# Side-chain chemistry at a nanobody interface with RusA

An exposed patch of loops and short helical segments poses a mixed chemical problem: a binder must cover nonpolar side chains while accommodating the polar groups between them. On the crossover junction endodeoxyribonuclease RusA from Planctomycetota, the site considered here sets methionine, proline, tryptophan and valine beside aspartate, serine, glutamine and accessible backbone.

Target sequence: MVTELTLPYPPSINHYFSYYQGRPVLSKDARTYRHQVRRMAIAAGIKPLMGPLAIRIDITPPDDRRRDADNVQKSVLDALQHAGAFWDDSQVVWLLSIKHEAQKSGTIRVQLSDETSQSLSPSMEIA

Starting nanobody sequence: EVQLVESGGGLVQAGGSLRLSCVASGITISDRMLAWYRQPPGNERDWVATIKGDRTEYADSVKGRFTVSRDNAKNTLYLQMNSLEPEDTATYYCWDAREHIWGQGTLVTVSS

Computed backbone of the complex, before any changes:
Amino acid sequence: MVTELTLPYPPSINHYFSYYQGRPVLSKDARTYRHQVRRMAIAAGIKPLMGPLAIRIDITPPDDRRRDADNVQKSVLDALQHAGAFWDDSQVVWLLSIKHEAQKSGTIRVQLSDETSQSLSPSMEIA
Amino acid sequence: EVQLVESGGGLVQAGGSLRLSCVASGITISDRMLAWYRQPPGNERDWVATIKGDRTEYADSVKGRFTVSRDNAKNTLYLQMNSLEPEDTATYYCWDAREHIWGQGTLVTVSS
């Protein structure tokens, strides 16, 4: 079963955390992003996946600035976990991020799949 | 080297009970996401139960009959299976999320 979500582009990783007393804490923008993603996951009827997980992230940046592309994957995964799409990032056995041509506003398309089949065996390696 | 070794499978009559063990080596199980899966003959692997910390979750087909637990001192994950049905016949596997490894499995056969 493949679960699909289209998400807004996340805040950059450089602005995802603020520092308080020398420790990183989530920024206001990051907290807002987490809430947006959670609302979208609820609206889509997303239920937690309990086993091995494959994730594909299609990244359409809002512009060509290099700084925006570096850690989009981390921000998206953080938001998905907070939204309850999965319990723990250690579940992820396959992770693919694909960057596309920039478009105004940007967008993130996410596909999540339960990888409990025999295809997780060592013979899955690409020739 | 990290290993998971399942044991405790066997032949049991419908309505009976079994406890499966999954002994881990090379890891400490106390803070890990661990799961039980089963593969019925000729079918795909099905999720049975997951444990992480104090959280547990069960497949609807086993809820109320099966209990996942762990003994941190023995570094062992357990699956207590009660009120067994012929449909529970499968090879049972444990899985560790962090290392992405499976045990070799233990066969459970439930006869009528």
């Amino acid at each position: 079963m493949v679960t699909e979500l289209t998400l807004p582009y996340p805040p950059s990783i450089n602005h995802y955390f603020s520092y308080y007393q020398g420790r990183p804490v989530l920024s206001k923008d990051a907290r807002t992003y987490r809430h947006q993603v959670r609302r979208m996951a609820i609206a889509a009827g997303i239920k937690p996946l309990m086993g091995p997980l494959a994730i594909r992230i299609d990244i359409t940046p809002p512009d060509d600035r290099r700084r925006d592309a570096d850690n989009v994957q981390k921000s998206v995964l953080d938001a998905l976990q907070h939204a309850g799409a999965f319990w723990d990032d250690s579940q992820v056995v396959w992770l693919l991020s694909i960057k596309h041509e920039a478009q105004k506003s940007g967008t993130i398309r996410v596909q999540l799949s339960d990888e409990t089949s025999q295809s997780l065996s060592p013979s899955m390696e690409i020739a | 080297e990290v290993q998971l070794v399942e044991s405790g499978g066997g032949l049991v009559q419908a309505g009976g009970s079994l406890r499966l063990s999954c002994v881990a080596s090379g890891i400490t199980i106390s803070d890990r996401m661990l799961a039980w899966y089963r593969q019925p003959p000729g079918n795909e692997r099905d999720w049975v139960a997951t444990i992480k910390g104090d959280r547990t979750e069960y497949a609807d087909s086993v809820k109320g009959r099966f209990t996942v637990s762990r003994d941190n001192a023995k570094n062992t994950l357990y699956l207590q299976m009660n009120s067994l049905e012929p449909e529970d016949t499968a090879t049972y596997y444990c899985w560790d999320a962090r290392e992405h490894i499976w045990g070799q499995g233990t066969l459970v056969t439930v006869s009528s």

All structures and binding effects are computed rather than measured. Numbering is sequential along each chain and follows no antibody scheme, and residues belong to the binder unless marked as the target's. Each trial applies its edits to the incumbent, the best design so far, and is compared with it.

In the starting model, Met33 of CDR1 and Thr50, Lys52, Arg55 and Glu57 of CDR2 gather around target Trp87. Framework Trp47 meets target Met50, while Tyr37, Trp95 and Trp102 lie against target Pro52. CDR3 also reaches target Ser90, Gln91 and Val93.

## The CDR2 and CDR3 contacts

Trial 1 changes arginine 55 to tyrosine, arginine 98 to valine and histidine 100 to valine. The variant's predicted affinity comes out far behind the incumbent's. Arg55 rests on target Trp87, Arg98 grazes target Ser90, and His100 hydrogen-bonds to that serine's backbone while touching target Val93. A valine side chain cannot supply this bond, but the variant has no reliable binding mode in which to locate the damage.

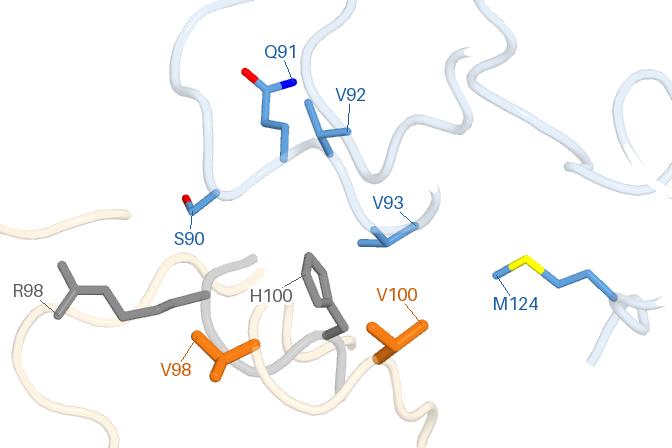
Histidine 100 to valine and arginine 98 to valine near target Ser90 and Val93, with old side chains gray, new ones orange and target residues blue. Dashes in these pictures mark polar contacts in a single prediction; the text follows the consensus of the predictions, so the two can differ.

Trial 2 sets threonine 50 to aspartate and threonine 56 to phenylalanine against the incumbent, and the computed outcome is strongly negative for binding. Thr50 hydrogen-bonds to the backbone of target Met50 and sits against both that residue and target Trp87, which Thr56 only brushes. The variant cannot be placed with confidence. Burying a carboxylate among nonpolar groups is a plausible cost, although the phenylalanine may contribute.

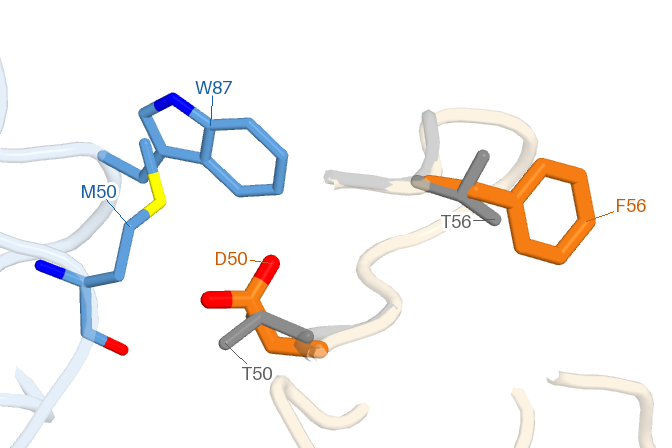
Threonine 50 to aspartate and threonine 56 to phenylalanine, overlaid on the earlier pose beside target Met50 and Trp87.

In trial 3, changing arginine 55 to threonine, alanine 97 to glycine and histidine 100 to phenylalanine is predicted to be very harmful to binding. No dependable complex emerges. The edits shorten a side chain lying on target Trp87, delete the methyl group against target Ser90, and replace a hydrogen-bonding ring with a nonpolar one. Any of these could matter.

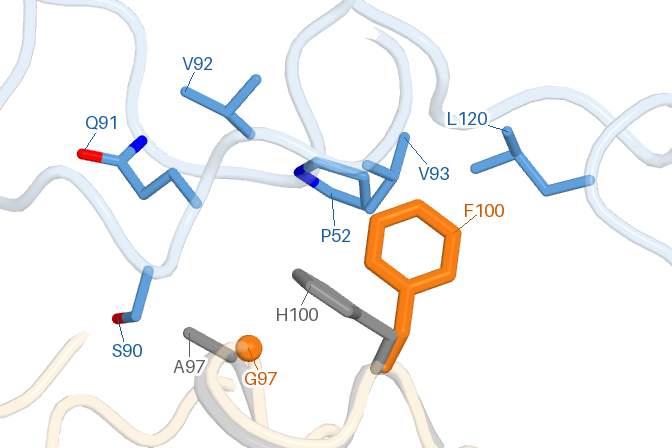
Histidine 100 to phenylalanine and alanine 97 to glycine, overlaid on the earlier pose near target Pro52, Ser90 and Val93.

In trial 4, threonine 56 to isoleucine with glutamate 57 to alanine produces tighter predicted binding, and both edits are carried forward. Ile56 remains at the margin of target Trp87, as the threonine was. Ala57 keeps the glutamate's contacts with target Met50 and Trp87. One inference is that a methyl group serves this nonpolar surface without the cost of partly dehydrating a charge, though neither edit is tested alone.

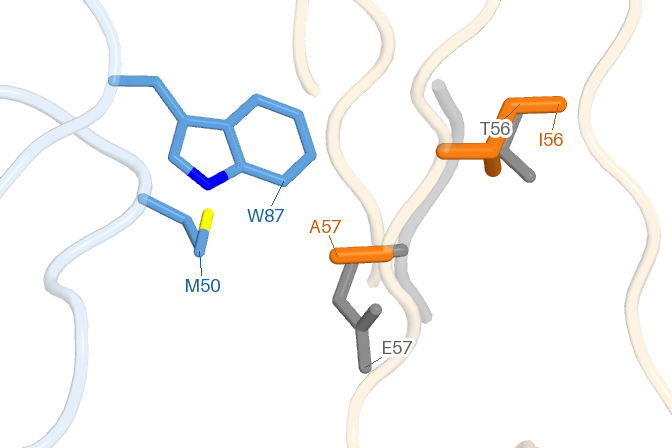
Glutamate 57 to alanine and threonine 56 to isoleucine beside target Met50 and Trp87.

Should the binder carry the edits of trial 5, lysine 52 to asparagine, alanine 97 to valine and arginine 98 to threonine, its affinity is expected to fall sharply. Lys52 lies along target Trp87 and forms a salt bridge with target Asp88. Asparagine has neither its reach nor its charge, and the other edits put branched side chains near target Ser90. The new contacts remain undetermined.

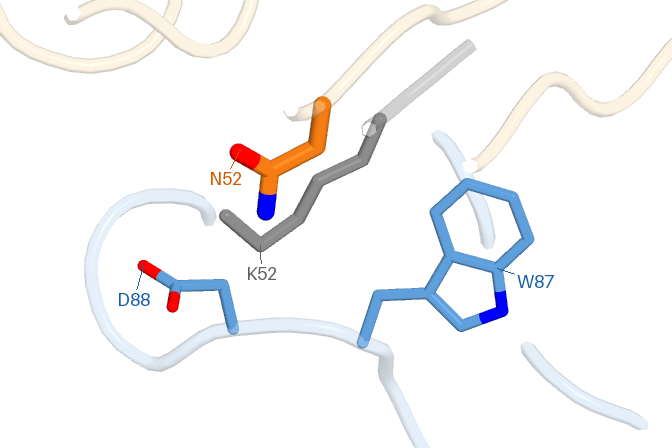
Lysine 52 to asparagine beside target Trp87 and Asp88.

Trial 6 mutates alanine 35 to serine, lysine 52 to isoleucine and alanine 97 to valine; modelled binding is greatly diminished. Ala35 has no consistent contact with the target, and the variant finds no convincing orientation. As in trial 5, the lysine facing target Asp88 is removed and valine appears beside target Ser90, so suspicion falls on both changes.

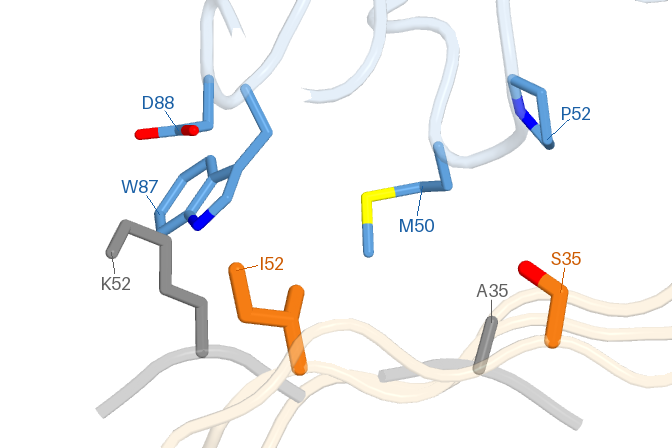
Lysine 52 to isoleucine and alanine 35 to serine with target Met50, Pro52, Trp87 and Asp88.

Trial 7 changes isoleucine 56 to threonine and alanine 97 to serine. Predicted affinity comes out about even, and the incumbent stays. Ser97 keeps the contact with target Ser90 and adds a hydrogen bond to it, while position 56 still only skims target Trp87. The new bond may simply repay the hydroxyl's lost bonds to water. Unless the edits offset each other, the result also points to Ala57 as the more useful change in trial 4.

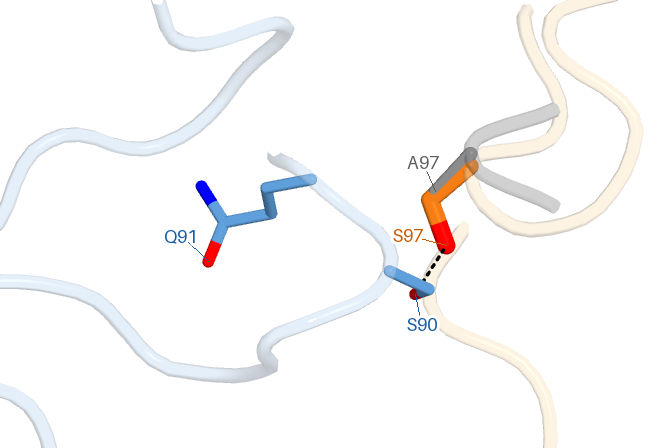
Alanine 97 to serine beside target Ser90 and Gln91.

## The surface around target Met50 and Trp87

Trial 8 combines lysine 52 to glutamine, arginine 55 to serine and alanine 57 to tyrosine, with a strongly negative computed outcome for binding. All three positions touch target Trp87 in the incumbent. Removing positive charge near target Asp88 while swapping a methyl group for a large ring may disrupt this cluster, but the resulting geometry is too uncertain to interpret.

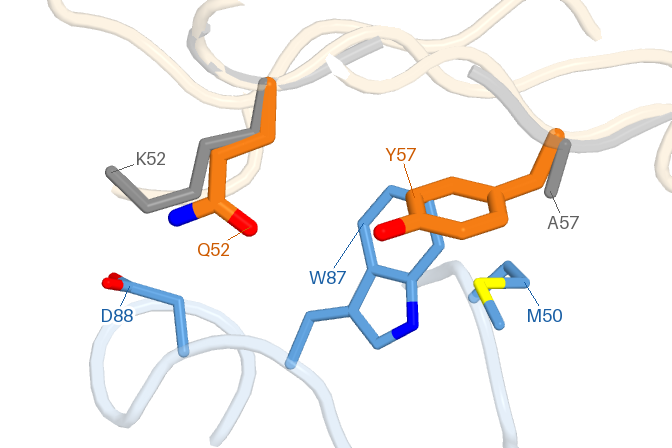
Alanine 57 to tyrosine and lysine 52 to glutamine, overlaid on the earlier pose with target Met50, Trp87 and Asp88.

In trial 9, arginine 55 to valine, alanine 57 to leucine and histidine 100 to tyrosine are together very harmful to predicted binding. No trustworthy arrangement results. Valine shortens the side chain on target Trp87, and leucine may crowd target Met50. In this incumbent His100 touches target Val93 without its earlier hydrogen bond, so loss of that bond cannot be the explanation.

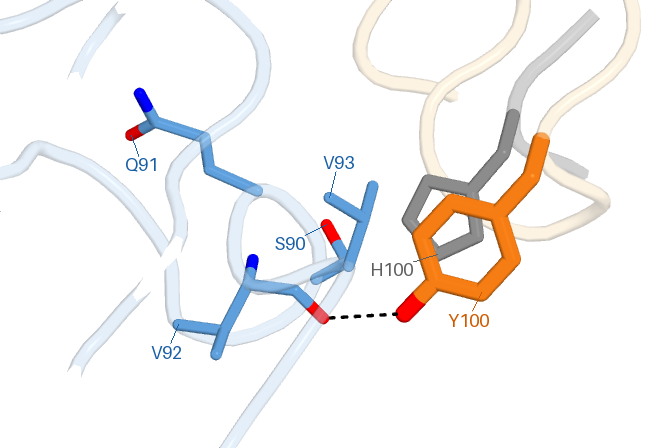
Histidine 100 to tyrosine beside the target segment from Ser90 to Val93.

In trial 10, methionine 33 to arginine with alanine 57 to methionine produces much looser predicted binding. Met33 nestles among target Met50, Trp87 and Gln91, where a charged guanidinium group could be costly to bury. The longer residue at 57 would need room on the same surface. Both explanations are tentative because the variant's placement is unresolved.

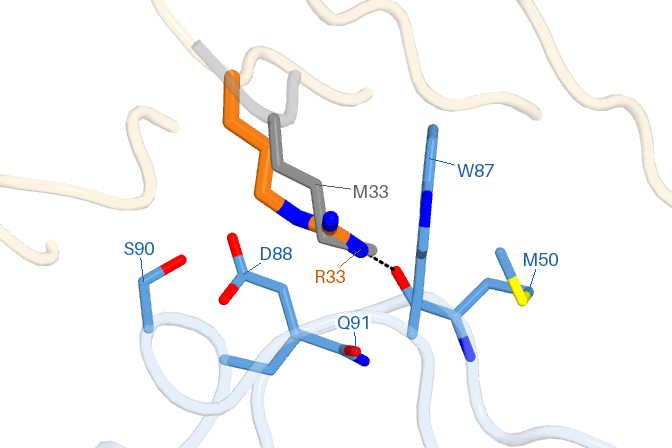
Methionine 33 to arginine among target Met50, Trp87, Asp88 and Gln91.

## The CDR3 rim and the CDR2 face

Should the binder carry threonine 28 to isoleucine, arginine 98 to lysine and histidine 100 to asparagine, as in trial 11, its affinity is predicted to rise. All three edits enter the incumbent. Position 28 still makes no steady contact, Lys98 grazes target Ser90 as the arginine did, and Asn100 retains the contact with target Val93. A compact polar amide may suit this rim, but the contacts do not explain the gain.

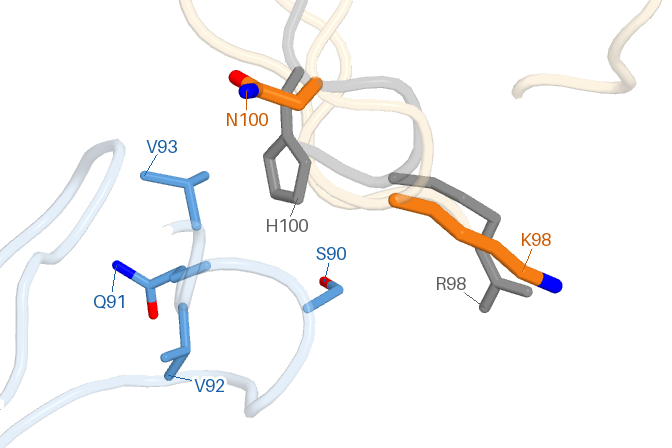
Histidine 100 to asparagine and arginine 98 to lysine near target Ser90 and Val93.

Trial 12 mutates arginine 55 to lysine, isoleucine 56 to glutamine and lysine 98 to glutamine; predicted binding is greatly diminished. Lys55 still lies on target Trp87, and both glutamines stay peripheral. However, the unedited Thr50 loses its hydrogen bond to the backbone of target Met50, suggesting a shift in how CDR2 sits. Arginine's flat guanidinium may fit the indole ring in a way that lysine cannot, although that edit is not isolated.

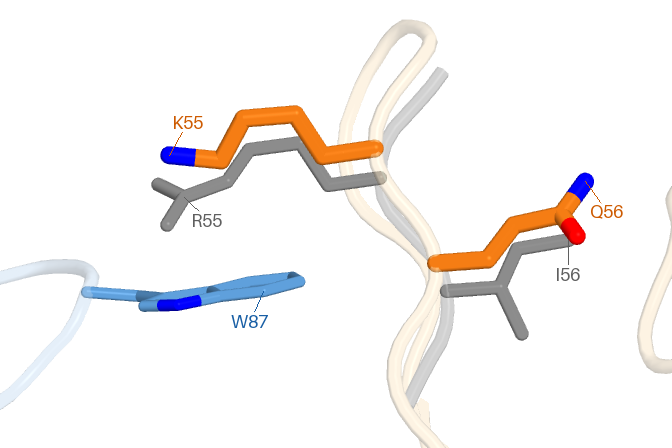
Arginine 55 to lysine and isoleucine 56 to glutamine beside target Trp87.

Trial 13 changes lysine 52 to glycine, arginine 55 to threonine and lysine 98 to arginine. Computed affinity comes out far behind the incumbent's, with no well-defined complex. Earlier incumbents accommodate Arg98, so the likelier cause is the removal of long side chains from target Trp87, along with the charge paired to target Asp88.

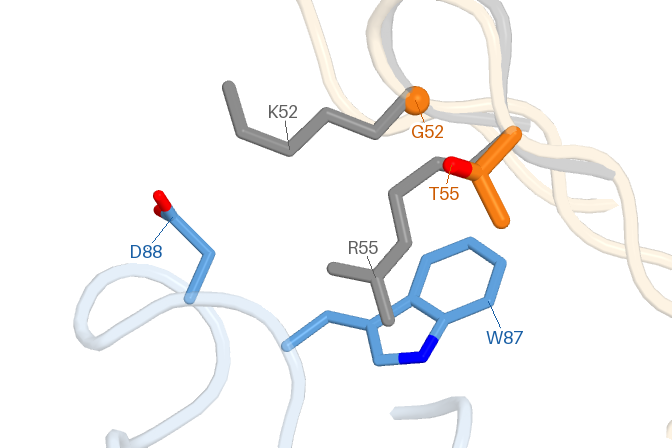
Lysine 52 to glycine and arginine 55 to threonine, overlaid on the earlier pose beside target Trp87 and Asp88.

Trial 14 pairs methionine 33 to alanine with alanine 57 to glutamine, and the computed outcome is strongly negative for binding. Both positions contact target Met50 and Trp87 in the incumbent. Alanine may leave a gap at 33 while glutamine presses a polar group against nonpolar surface at 57, but no reliable structure is available to check this.

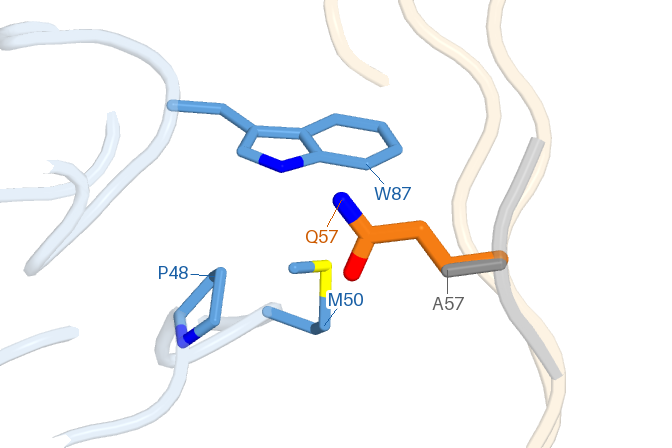
Alanine 57 to glutamine, overlaid on the earlier pose near target Pro48, Met50 and Trp87.

In trial 15, arginine 55 to tryptophan with asparagine 100 to leucine is predicted to be very harmful to binding. The original residues touch target Trp87 and Val93, respectively. Although the replacements resemble those partners chemically, the variant has no credible docking geometry. Matching hydrophobic character appears insufficient, perhaps because shape and polarity also matter here.

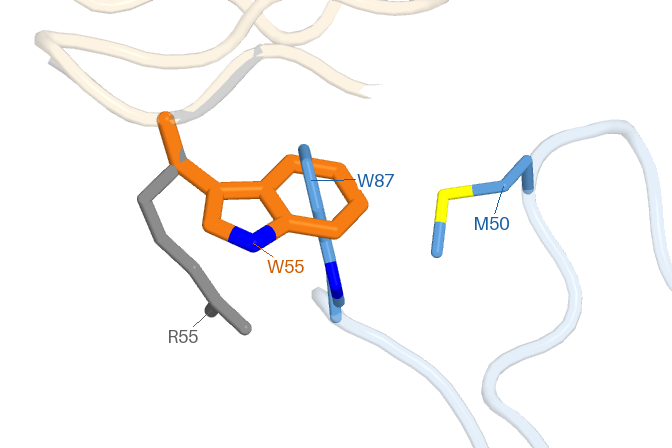
Arginine 55 to tryptophan, overlaid on the earlier pose beside target Met50 and Trp87.

In trial 16, arginine 55 to glutamine with asparagine 100 to tyrosine produces much looser modelled binding. Glutamine offers target Trp87 a shorter, uncharged side chain, and tyrosine needs more room beside target Val93. The new contacts cannot be assigned. Every hydrophobic or aromatic replacement at 100 so far accompanies the loss of Arg55, so their effects are inseparable.

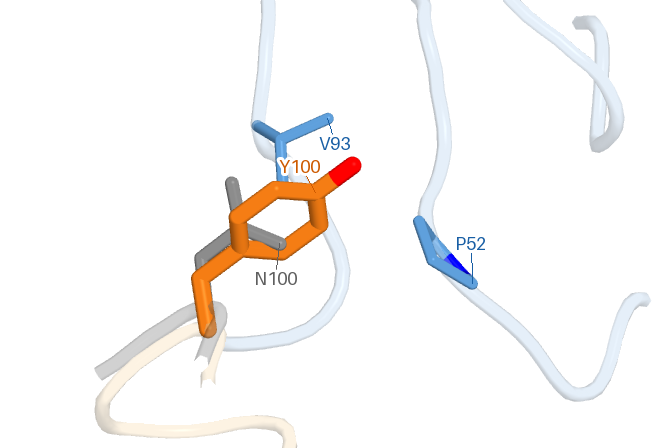
Asparagine 100 to tyrosine near target Pro52 and Val93.

## The central contacts and CDR1

Should the binder carry the edits of trial 17, threonine 50 to isoleucine, lysine 52 to tyrosine and alanine 57 to methionine, its affinity is expected to fall steeply. Isoleucine keeps threonine's branching but lacks the hydroxyl for bonding to the backbone of target Met50, and tyrosine cannot form a salt bridge with target Asp88. Added bulk around target Trp87 may compound these losses, though the variant's position is uncertain.

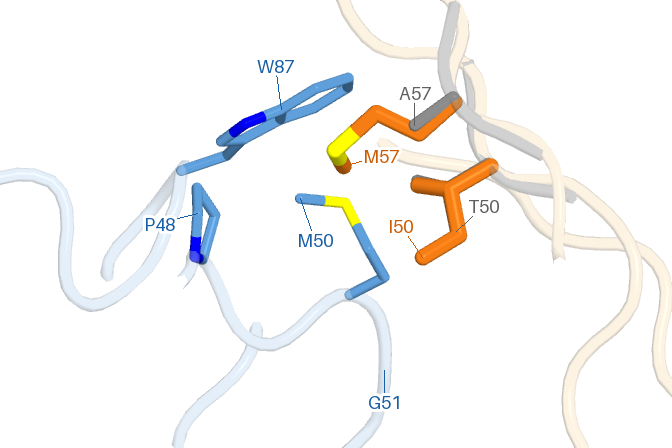
Threonine 50 to isoleucine and alanine 57 to methionine, overlaid on the earlier pose near target Met50, Gly51 and Trp87.

Trial 18 mutates aspartate 31 to glycine, arginine 32 to asparagine and methionine 33 to valine; predicted binding is enhanced, and the variant becomes the incumbent. Positions 31 and 32 make no persistent target contact before or after. Val33 keeps target Gln91 as a neighbour, gives up target Met50 and Trp87, and gains target Asp88. Elsewhere, Lys52 loses its salt bridge and Ala57 loses contact with target Met50. These changes do not readily explain the improvement, which might instead reflect a more favorable CDR1 conformation.

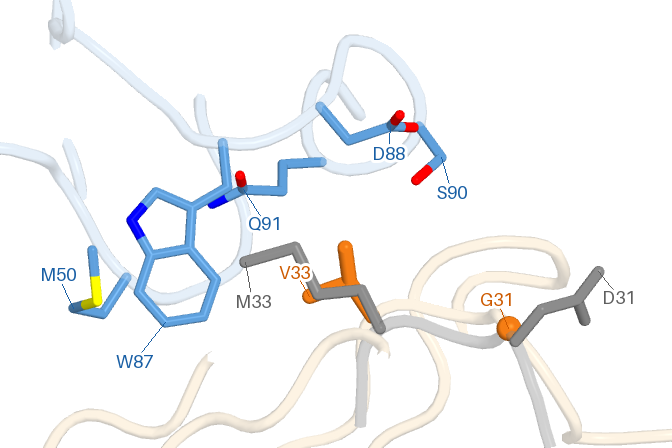
Methionine 33 to valine and aspartate 31 to glycine with target Met50, Trp87, Asp88 and Gln91.

Trial 19 changes threonine 50 to tyrosine, alanine 57 to isoleucine and tryptophan 95 to serine. Predicted affinity comes out far behind the incumbent's. Trp95 spans target Gly51, Pro52 and Gln91, a surface that serine is too small to cover. The other edits replace the backbone-bonding threonine and add bulk beside target Trp87. Without a dependable model of the complex, the loss cannot be apportioned.

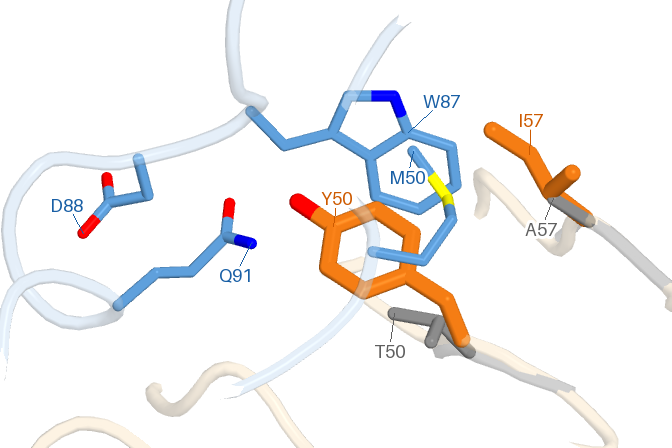
Threonine 50 to tyrosine and alanine 57 to isoleucine, overlaid on the earlier pose with target Met50, Trp87, Asp88 and Gln91.

## The whole interface

The best design is that of trial 18, which is predicted to bind far better than the start, with moderate confidence in its interface. It carries Ile56 and Ala57 from trial 4, Ile28, Lys98 and Asn100 from trial 11, and Gly31, Asn32 and Val33 from trial 18.

Final nanobody sequence: EVQLVESGGGLVQAGGSLRLSCVASGIIISGNVLAWYRQPPGNERDWVATIKGDRIAYADSVKGRFTVSRDNAKNTLYLQMNSLEPEDTATYYCWDAKENIWGQGTLVTVSS

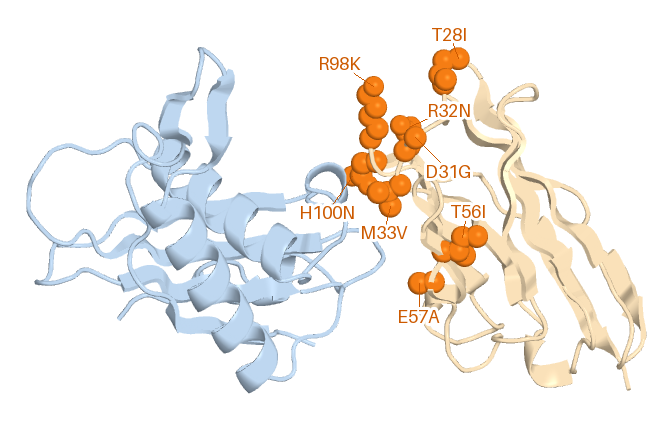
The final complex, with the target pale blue, the binder pale orange and side chains that differ from the start as orange spheres.

The predictions favor a binder that combines an aromatic platform with a closely fitted CDR2. Tyr37, Trp95 and Trp102 cover target Pro52, and Trp47 meets target Met50, although only Trp95 among these is ever edited. Position 50 is best served by threonine, whose small side chain can hydrogen-bond to the target backbone. Around target Trp87, the favored set is the long, cationic Lys52 and Arg55 with a small, neutral Ala57. The lysine's packing persists in the best design even without its salt bridge. Compact residues complete the interface: valine at 33 against target Asp88 and Gln91, alanine or serine at 97 against target Ser90, and asparagine at 100 against target Val93.

The predictions disfavor combinations that replace Thr50, Lys52, Arg55 or Trp95, enlarge Ala57, or put arginine or alanine at 33. Because every trial changes several residues, these cautions apply to the combinations more firmly than to any single edit. Overall, the favored designs keep the central contacts and use smaller side chains at 33, 57 and 100, without adding hydrophobic bulk against the target.